# Reading an antibody interface one mutation at a time

The target is a putative DNA-binding transcriptional regulator from Alphaproteobacteria; the sequence may be one domain of it.

Target sequence: MTDFGQRLIQAAQEAVAIARGEAEAGSYVLHRPLVIDMRAIREALGLTQDAFAARYRVPLETVRNLEQGRAQPDPAMQAYLTVISREPEIVRRVLETA

Starting antibody, heavy (VH) and light (VL) variable domains, numbered sequentially along each chain: VH: EVQLVESGGGLVQPGGSLRLSCAASGFTYSIGLTHWVRQAPGKGLEWVASIGALEDATYYADSVKGRFTISADTSKNTAYLQMNSLRAEDTAVYYCARTAFSIYRSEELDMAYWGQGTLVTVSS VL: DIQMTQSPSSLSASVGDRVTITCRASQSIGNYLAWYQQKPGKAPKLLIYSASSLQSGVPSRFSGSRSGTDFTLTISSLQPEDFATYYCQQRYDSLNGYTFGQGTKVEIK

The predicted pose of the binder on its target:
Amino acid sequence: MTDFGQRLIQAAQEAVAIARGEAEAGSYVLHRPLVIDMRAIREALGLTQDAFAARYRVPLETVRNLEQGRAQPDPAMQAYLTVISREPEIVRRVLETA
Amino acid sequence: EVQLVESGGGLVQPGGSLRLSCAASGFTYSIGLTHWVRQAPGKGLEWVASIGALEDATYYADSVKGRFTISADTSKNTAYLQMNSLRAEDTAVYYCARTAFSIYRSEELDMAYWGQGTLVTVSS
Amino acid sequence: DIQMTQSPSSLSASVGDRVTITCRASQSIGNYLAWYQQKPGKAPKLLIYSASSLQSGVPSRFSGSRSGTDFTLTISSLQPEDFATYYCQQRYDSLNGYTFGQGTKVEIK
Repeated sequence: MTDFGQRLIQAAQEAVAIARGEAEAGSYVLHRPLVIDMRAIREALGLTQDAFAARYRVPLETVRNLEQGRAQPDPAMQAYLTVISREPEIVRRVLETA
Repeated sequence: EVQLVESGGGLVQPGGSLRLSCAASGFTYSIGLTHWVRQAPGKGLEWVASIGALEDATYYADSVKGRFTISADTSKNTAYLQMNSLRAEDTAVYYCARTAFSIYRSEELDMAYWGQGTLVTVSS
Repeated sequence: DIQMTQSPSSLSASVGDRVTITCRASQSIGNYLAWYQQKPGKAPKLLIYSASSLQSGVPSRFSGSRSGTDFTLTISSLQPEDFATYYCQQRYDSLNGYTFGQGTKVEIK
């Protein structure tokens, strides 16, 4: 397993652990399901849907469907989005040279 | 302890330039929006400019387009506002603000963190 | 750009009063609206995000609501420390900027 692959797995595991900790905070309160929010990542990068789709090679219709709640990210997409949120410039450069 | 510290304010003549800095510390995540928001004496808050985590993801209020440039140096965890062709109406306290970030909640991308502000005075 | 029209520009109220401040967006912005409190000489403080969600550490006497493009901040029982200026702010998307309302100054009688 490459160093990049290990960092990817660890980032996803950390995100799940943080989310579980929030849900477990001694609360009776109903918590919404923890699903990676495409819009949160895209807006934090400062990108439009079109720009995100082009730069990170995610089909634009997929970006729209995820943000509108018409689809849920599968595990591979969740991992990819987590990596983008941690290392956006590295991912961009890798994709440009591939 | 999350901190945002602005610097670079001062007195400048009309037509002059200043560069403001916003040094960030204590954030546990690398992405989010950074904003400059100004407040003229006795007036309300006015959004000036924003930058996302990518250096080319910049946005400006119409009142400053072409005169101000927002940028960031991620190695120093610092954002900048280069202000050129300054006018008297640019006189204000300039605040740096930054979002919280969660990959699960786009609703938390509001200006949760603010610096203390730095005063820019443009007068002859 | 999305215009945010806030009213009233100022109001006077007594401790214990119910205070209501309104903000209207020039177009639909969903729930992408925040409320901020600013005391003299201080930076703004986030009170409400997503139109109605209370920021951590904010007293429960503050609440927010939305009806279409109209947004309301309510203080159910005004306290002396609530003397401040309040701002709404839209965050619909980056292309529409991050515009603020004009502010509402709350003064205690």

Every structure and every verdict below is computed: a structure prediction model's interface score, not a laboratory assay, decides whether a variant counts as better or worse.

## Heavy S102A and S106P

What happens when two CDR-H3 serines change, S to A at position 102 and S to P at position 106?

Prediction: this variant ranks far worse than the starting design, which remains the baseline. In the baseline, heavy S102 makes only slight contact with target A40. Heavy S106 does more: it hydrogen-bonds to D37 through both backbone and side chain, and lies against R39 and A40. The model does not place the variant reliably, so there are no new contacts to compare. One likely factor is that proline has neither a side-chain hydroxyl nor a backbone NH to offer.

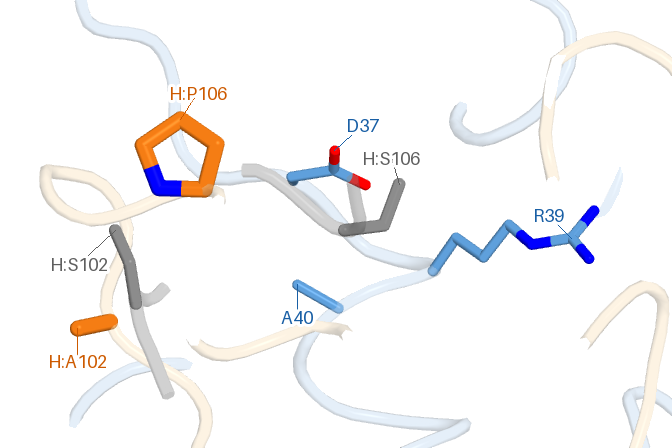
Heavy S106P and S102A beside target D37, R39 and A40, with the old side chains gray, the new ones orange and the target's residues blue. Only one of the repeated predictions is pictured each time, with dashes for its possible hydrogen bonds; only those that persist from model to model count as bonds in the text.

## Heavy L33F and Y59W, light Y32L

Can aromatic and aliphatic side chains be exchanged across three loops: L to F at heavy 33 (CDR-H1), Y to W at heavy 59 (CDR-H2) and Y to L at light 32 (CDR-L1)?

Prediction: the trio is expected to hurt badly, and the baseline stands. Before the change, heavy L33 packs on target E43, heavy Y59 packs on G46 and hydrogen-bonds to its backbone, and light Y32 lies against R39. Again the variant has no dependable pose. Added bulk at heavy 33 and 59 may be hard to fit, but the three mutations cannot be separated.

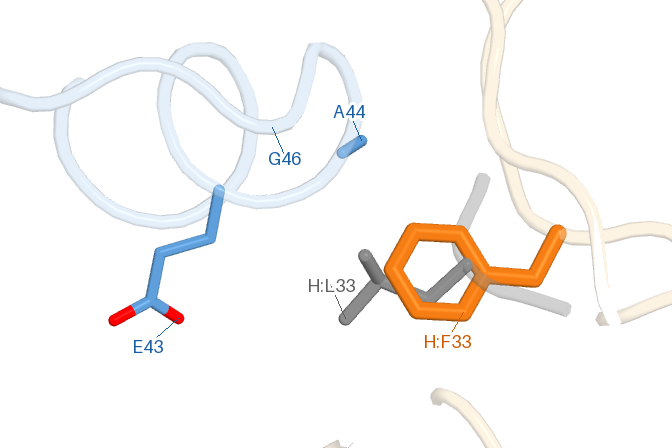
Heavy L33F beside target E43, A44 and G46.

## Heavy I103H and light Y92W

Does a ring at the tip of CDR-H3, I to H at heavy 103, work alongside a larger one in CDR-L3, Y to W at light 92?

Prediction: the pair is inferior by the score, so the baseline is unchanged. The contacts barely show why. H103 still packs on target I36 and I41, keeps its backbone hydrogen bond with D37 and adds one to S85. W92 keeps the backbone hydrogen bond to R39. Elsewhere, heavy I31 loses P88. Perhaps histidine, being more polar, suits the apolar I36 and I41 less well than isoleucine.

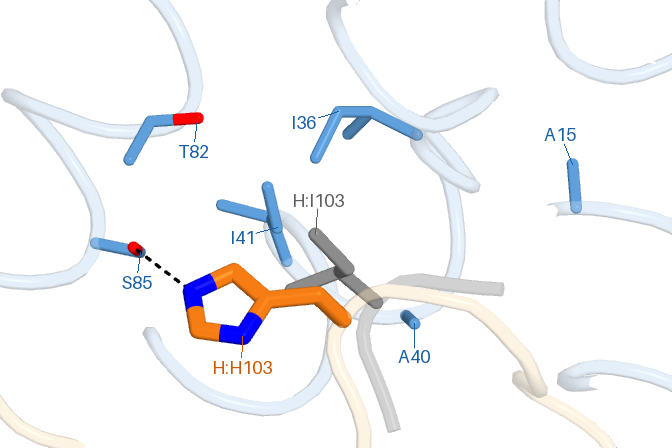
Heavy I103H beside target A15, I36, A40, I41, T82 and S85.

## Heavy Y59E and S102N

What if Y becomes E at position 59 in CDR-H2, while S becomes N at position 102 in CDR-H3?

Prediction: the variant ranks better and becomes the new baseline. That is surprising from the edited positions alone. E59 gives up the tyrosine's packing and hydrogen bond at target G46, and N102 touches A40 as lightly as serine did. The gains lie elsewhere: heavy I103 reaches T82, Y104 reaches I18 and L109 reaches A44. A small resettling of CDR-H3 may be responsible, but neither mutation can be credited alone.

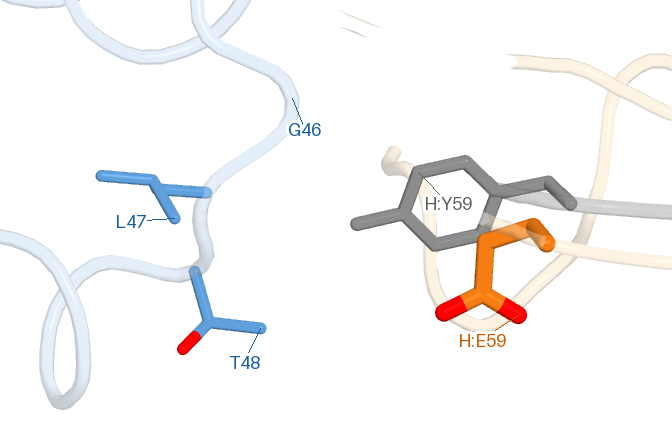
Heavy Y59E beside target G46, L47 and T48.

## Heavy I103L and S106K

How does CDR-H3 respond to I to L at position 103 together with S to K at position 106?

Prediction: predicted affinity is much lower, and the baseline holds. L103 keeps every listed contact of isoleucine: target I36, I41, T82 and the backbone bond with D37. K106 does not match serine, losing the hydrogen bonds to D37 and the packing on R39 and A40. The lysine's positive charge may sit poorly near R39. Heavy G32 also loses its backbone bond with A44.

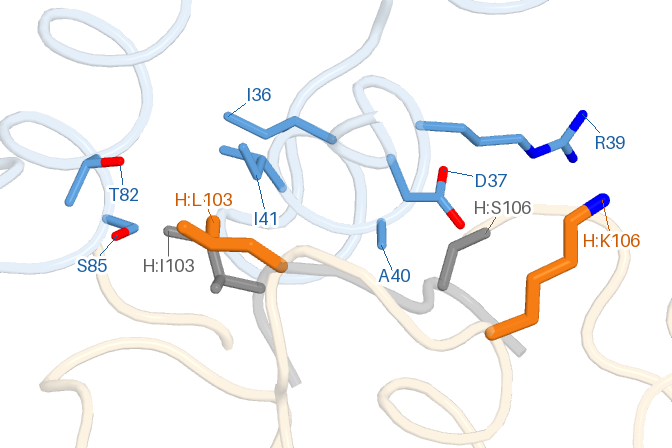
Heavy I103L and S106K beside target I36, D37, R39, A40, I41, T82 and S85.

## Heavy L33W, D56F and I103Q

Can three loops absorb a change of character at once: L to W at 33 (CDR-H1), D to F at 56 (CDR-H2) and I to Q at 103 (CDR-H3)?

Prediction: the combination is expected to hurt severely; the baseline does not move. In the baseline, heavy D56 forms a salt bridge with target R55, I103 packs on I36, I41 and T82, and L33 only grazes E43, A44 and G46. The variant's placement is too uncertain to interpret. Phenylalanine cannot form that salt bridge, which may be part of the loss.

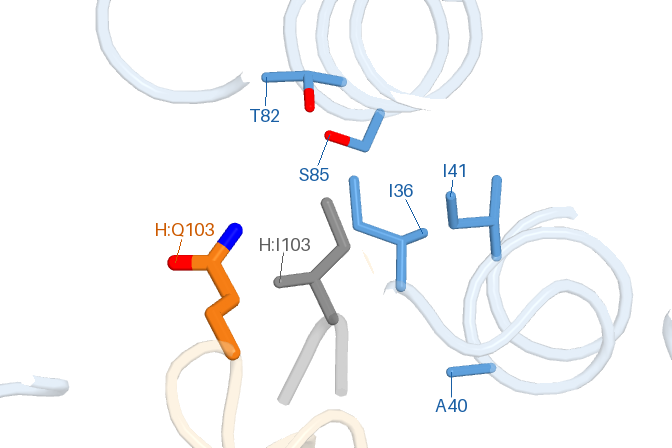
Heavy I103Q beside target I36, A40, I41, T82 and S85.

## Heavy S30E, G52A and L54F

What follows from S to E at position 30 in CDR-H1, with G to A at 52 and L to F at 54 in CDR-H2?

Prediction: worse than the baseline, which is kept. S30 loses its side-chain hydrogen bonds to the backbone of target S85 and R86, and E30 finds no steady partner. A52 still makes only light contact. F54 stays on P88 and E89 but trades L47 for L45. The whole pose shifts, and the salt bridge between heavy D56 and R55 disappears. Losing that charge pairing plausibly contributes.

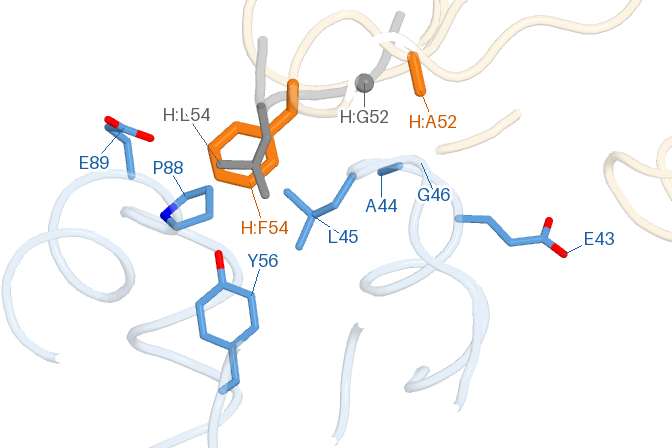
Heavy L54F and G52A beside target E43, A44, L45, G46, Y56, P88 and E89.

## Heavy E59Y and T99E

What does E to Y at position 59 in CDR-H2, restoring the original residue, do alongside T to E at position 99 in CDR-H3?

Prediction: this variant is superior by the score and takes over as the baseline. Y59 again packs on target G46 and hydrogen-bonds to its backbone, where E59 had no steady contact. E99 only brushes A44. There are costs: light R91 loses its salt bridge with E43, and light D93 now lies near that same negative charge. Tyrosine's mix of ring and hydroxyl may help at G46, though T99E came with it.

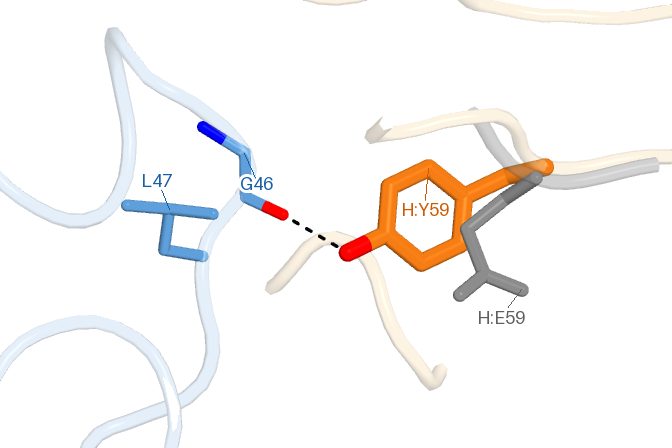
Heavy E59Y beside target G46 and L47.

## Heavy Y29S, light G30D and L95P

How do Y to S at heavy 29 (CDR-H1), G to D at light 30 (CDR-L1) and L to P at light 95 (CDR-L3) fare together?

Prediction: they rank worse, leaving the baseline in place. Heavy 29 and light 30 have no steady target contact before or after. P95 moves its packing from target T48 to G46 and L47. Meanwhile heavy L54 loses L45 and F101 loses S85. Heavy E99 now sits near E43, and light R91 near R39; these like charges may count against the variant.

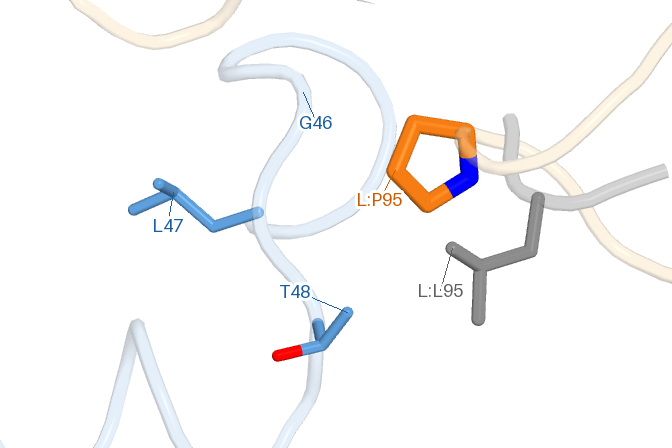
Light L95P beside target G46, L47 and T48.

## Heavy Y29S and D110F, light N96G

Can residues away from the target matter? Here Y becomes S at heavy 29 (CDR-H1), D becomes F at heavy 110 (CDR-H3) and N becomes G at light 96 (CDR-L3).

Prediction: the trio is expected to help, and it forms the new baseline. None of the three residues steadily contacts the target, before or after. Around them, heavy S106 gains a hydrogen bond to target R39, and light R91 packs on E43 and hydrogen-bonds to its backbone. Light S94 loses its hydrogen bonds to E43. An indirect effect on loop shape is possible, but the contacts do not show which mutation matters.

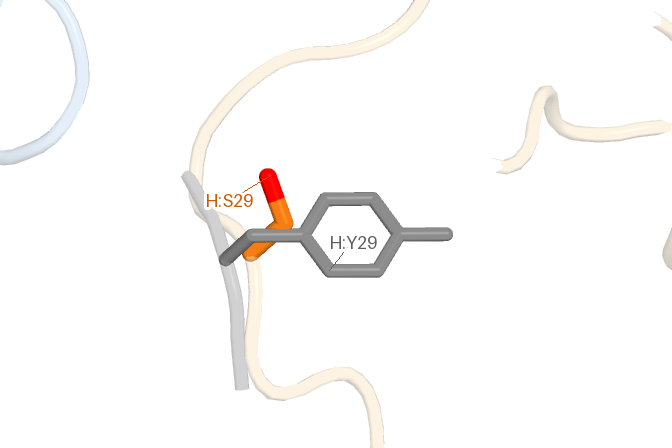
Heavy Y29S, with no target residue close enough to be drawn.

## Heavy Y59V, light R91K and Y92E

What if Y becomes V at heavy 59 (CDR-H2), while CDR-L3 takes R to K at light 91 and Y to E at light 92?

Prediction: much worse, so the baseline stays. V59 loses the contacts with target G46. K91 keeps the salt bridge with E43 but not the packing or the hydrogen bond to its backbone. E92 loses its own backbone bond to R39. Lysine has fewer hydrogen-bonding groups than arginine, which may explain part of the drop.

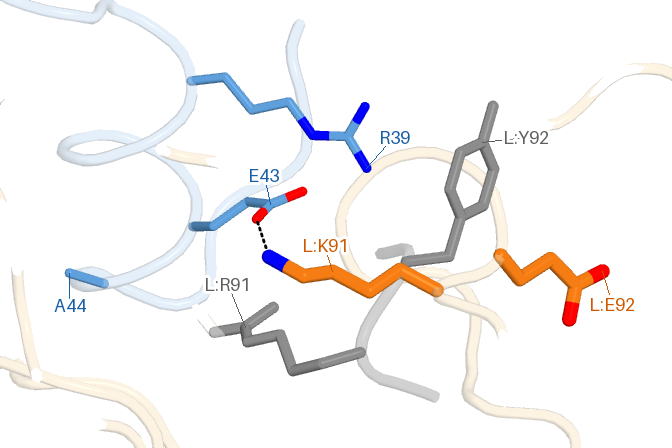
Light R91K and Y92E beside target R39, E43 and A44.

## Heavy Y104Q and R105L

Does CDR-H3 need its ring and its charge? Y becomes Q at position 104, and R becomes L at position 105.

Prediction: the variant ranks below the baseline, which is retained. Y104 packs on target I18, L34, V35 and I36; Q104 keeps only L34. R105 merely grazes D37 and A40, and L105 has no steady contact. Heavy I103 also loses its backbone bond with D37. Glutamine, polar and without a ring, is probably a poor substitute on this apolar surface.

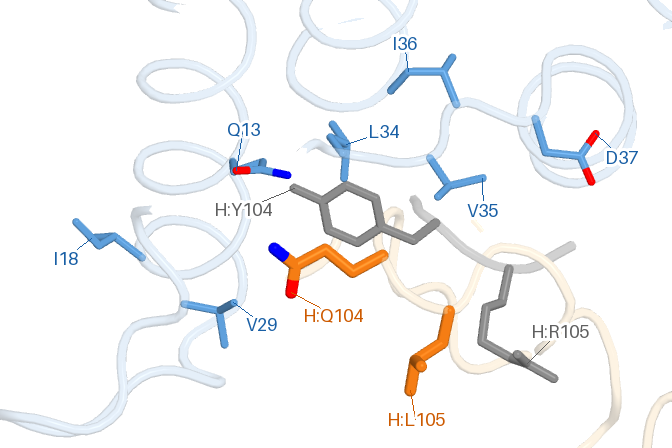
Heavy Y104Q and R105L beside target Q13, I18, V29, L34, V35, I36 and D37.

## Heavy A53M and L109K

What do a longer apolar side chain in CDR-H2, A to M at position 53, and a charge in CDR-H3, L to K at position 109, do together?

Prediction: predicted affinity falls far below the baseline, which stands. M53 gains packing on target P88. K109 gains a salt bridge with E43 but gives up leucine's packing on A40 and A44. Heavy S106 also loses its hydrogen bond to R39. The new charge pair may not repay the lost apolar contact.

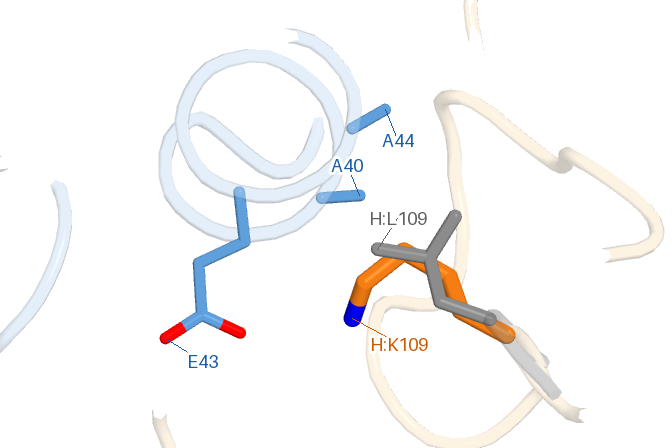
Heavy L109K beside target A40, E43 and A44.

## Heavy I31A, L33V and L54F

Can CDR-H1 be trimmed, I to A at 31 and L to V at 33, while CDR-H2 gains a ring, L to F at 54?

Prediction: inferior again, with no change of baseline. I31 packs on target I41, A44, L45, S85 and P88; A31 only skims A44 and S85. V33 packs on A44, and F54 keeps all of leucine's contacts and adds R92. Alanine's small size is the likeliest weakness.

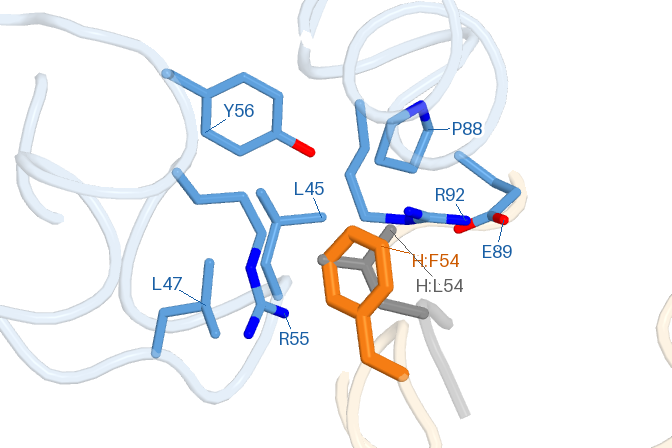
Heavy L54F beside target L45, L47, R55, Y56, P88, E89 and R92.

## Heavy I31Q and Y104W

How does a polar residue at position 31 in CDR-H1, I to Q, combine with a larger ring at position 104 in CDR-H3, Y to W?

Prediction: the pair is expected to hurt a great deal, and the baseline is kept. Q31 hydrogen-bonds to the backbone of target S85 and still packs on S85 and P88, but loses I41, A44 and L45. W104 keeps L34, V35 and I36 but loses I18. Polar glutamine probably suits the apolar part of this patch less well than isoleucine.

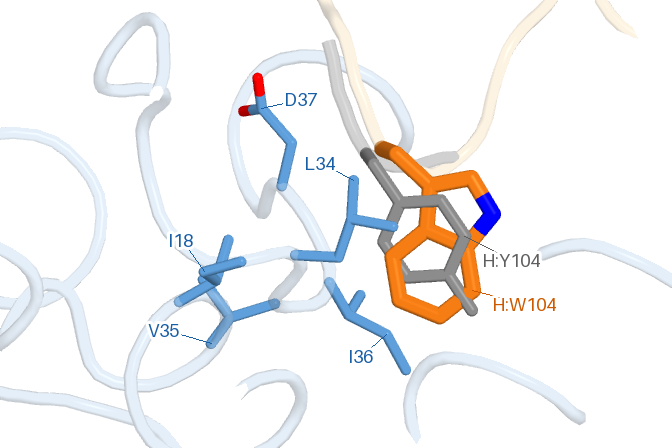
Heavy Y104W beside target I18, L34, V35, I36 and D37.

## The design that ranks highest

The best variant is the one that introduced heavy Y29S and D110F with light N96G. It also carries heavy T99E and S102N, while heavy 59 is tyrosine, as at the start. It ranks far better than the starting design.

Final sequence: VH: EVQLVESGGGLVQPGGSLRLSCAASGFTSSIGLTHWVRQAPGKGLEWVASIGALEDATYYADSVKGRFTISADTSKNTAYLQMNSLRAEDTAVYYCAREAFNIYRSEELFMAYWGQGTLVTVSS VL: DIQMTQSPSSLSASVGDRVTITCRASQSIGNYLAWYQQKPGKAPKLLIYSASSLQSGVPSRFSGSRSGTDFTLTISSLQPEDFATYYCQQRYDSLGGYTFGQGTKVEIK

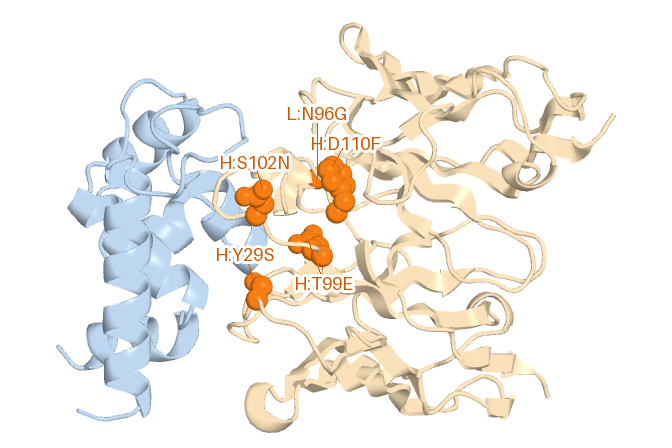
The whole final complex, target pale blue and binder pale orange, with the side chains that differ from the start as orange spheres.

## What this target wants from a binder

The predictions favor an apolar core with polar contacts around it. Heavy I31 covers target I41, A44, L45 and P88, and both the smaller alanine and the polar glutamine appear in losing variants. Heavy I103 meets I36 and I41; histidine, leucine and glutamine all lose there in company, although leucine keeps the contacts. Heavy Y104 favors a broad aromatic side chain over I18, L34, V35 and I36, and tryptophan is no proven upgrade. Heavy L109 suits A40 and A44 better than lysine appears to.

Among the polar positions, heavy S106 stands out: small and able to hydrogen-bond to D37 and R39, it is replaced by proline or lysine only in variants that rank far worse. An acid at heavy 56 pairs with R55, and arginine at light 91 answers E43 more fully than lysine. Heavy Y59 serves G46 well, but glutamate there also appeared in an improved variant, so it looks helpful rather than essential.

What to avoid, on this evidence, is polarity or lost bulk against the apolar patch, and like charges beside R39 or E43. These remain cautious lessons, because every variant changed several residues at once. The gains from residues that do not touch the target are a reminder that contacts alone do not explain every prediction.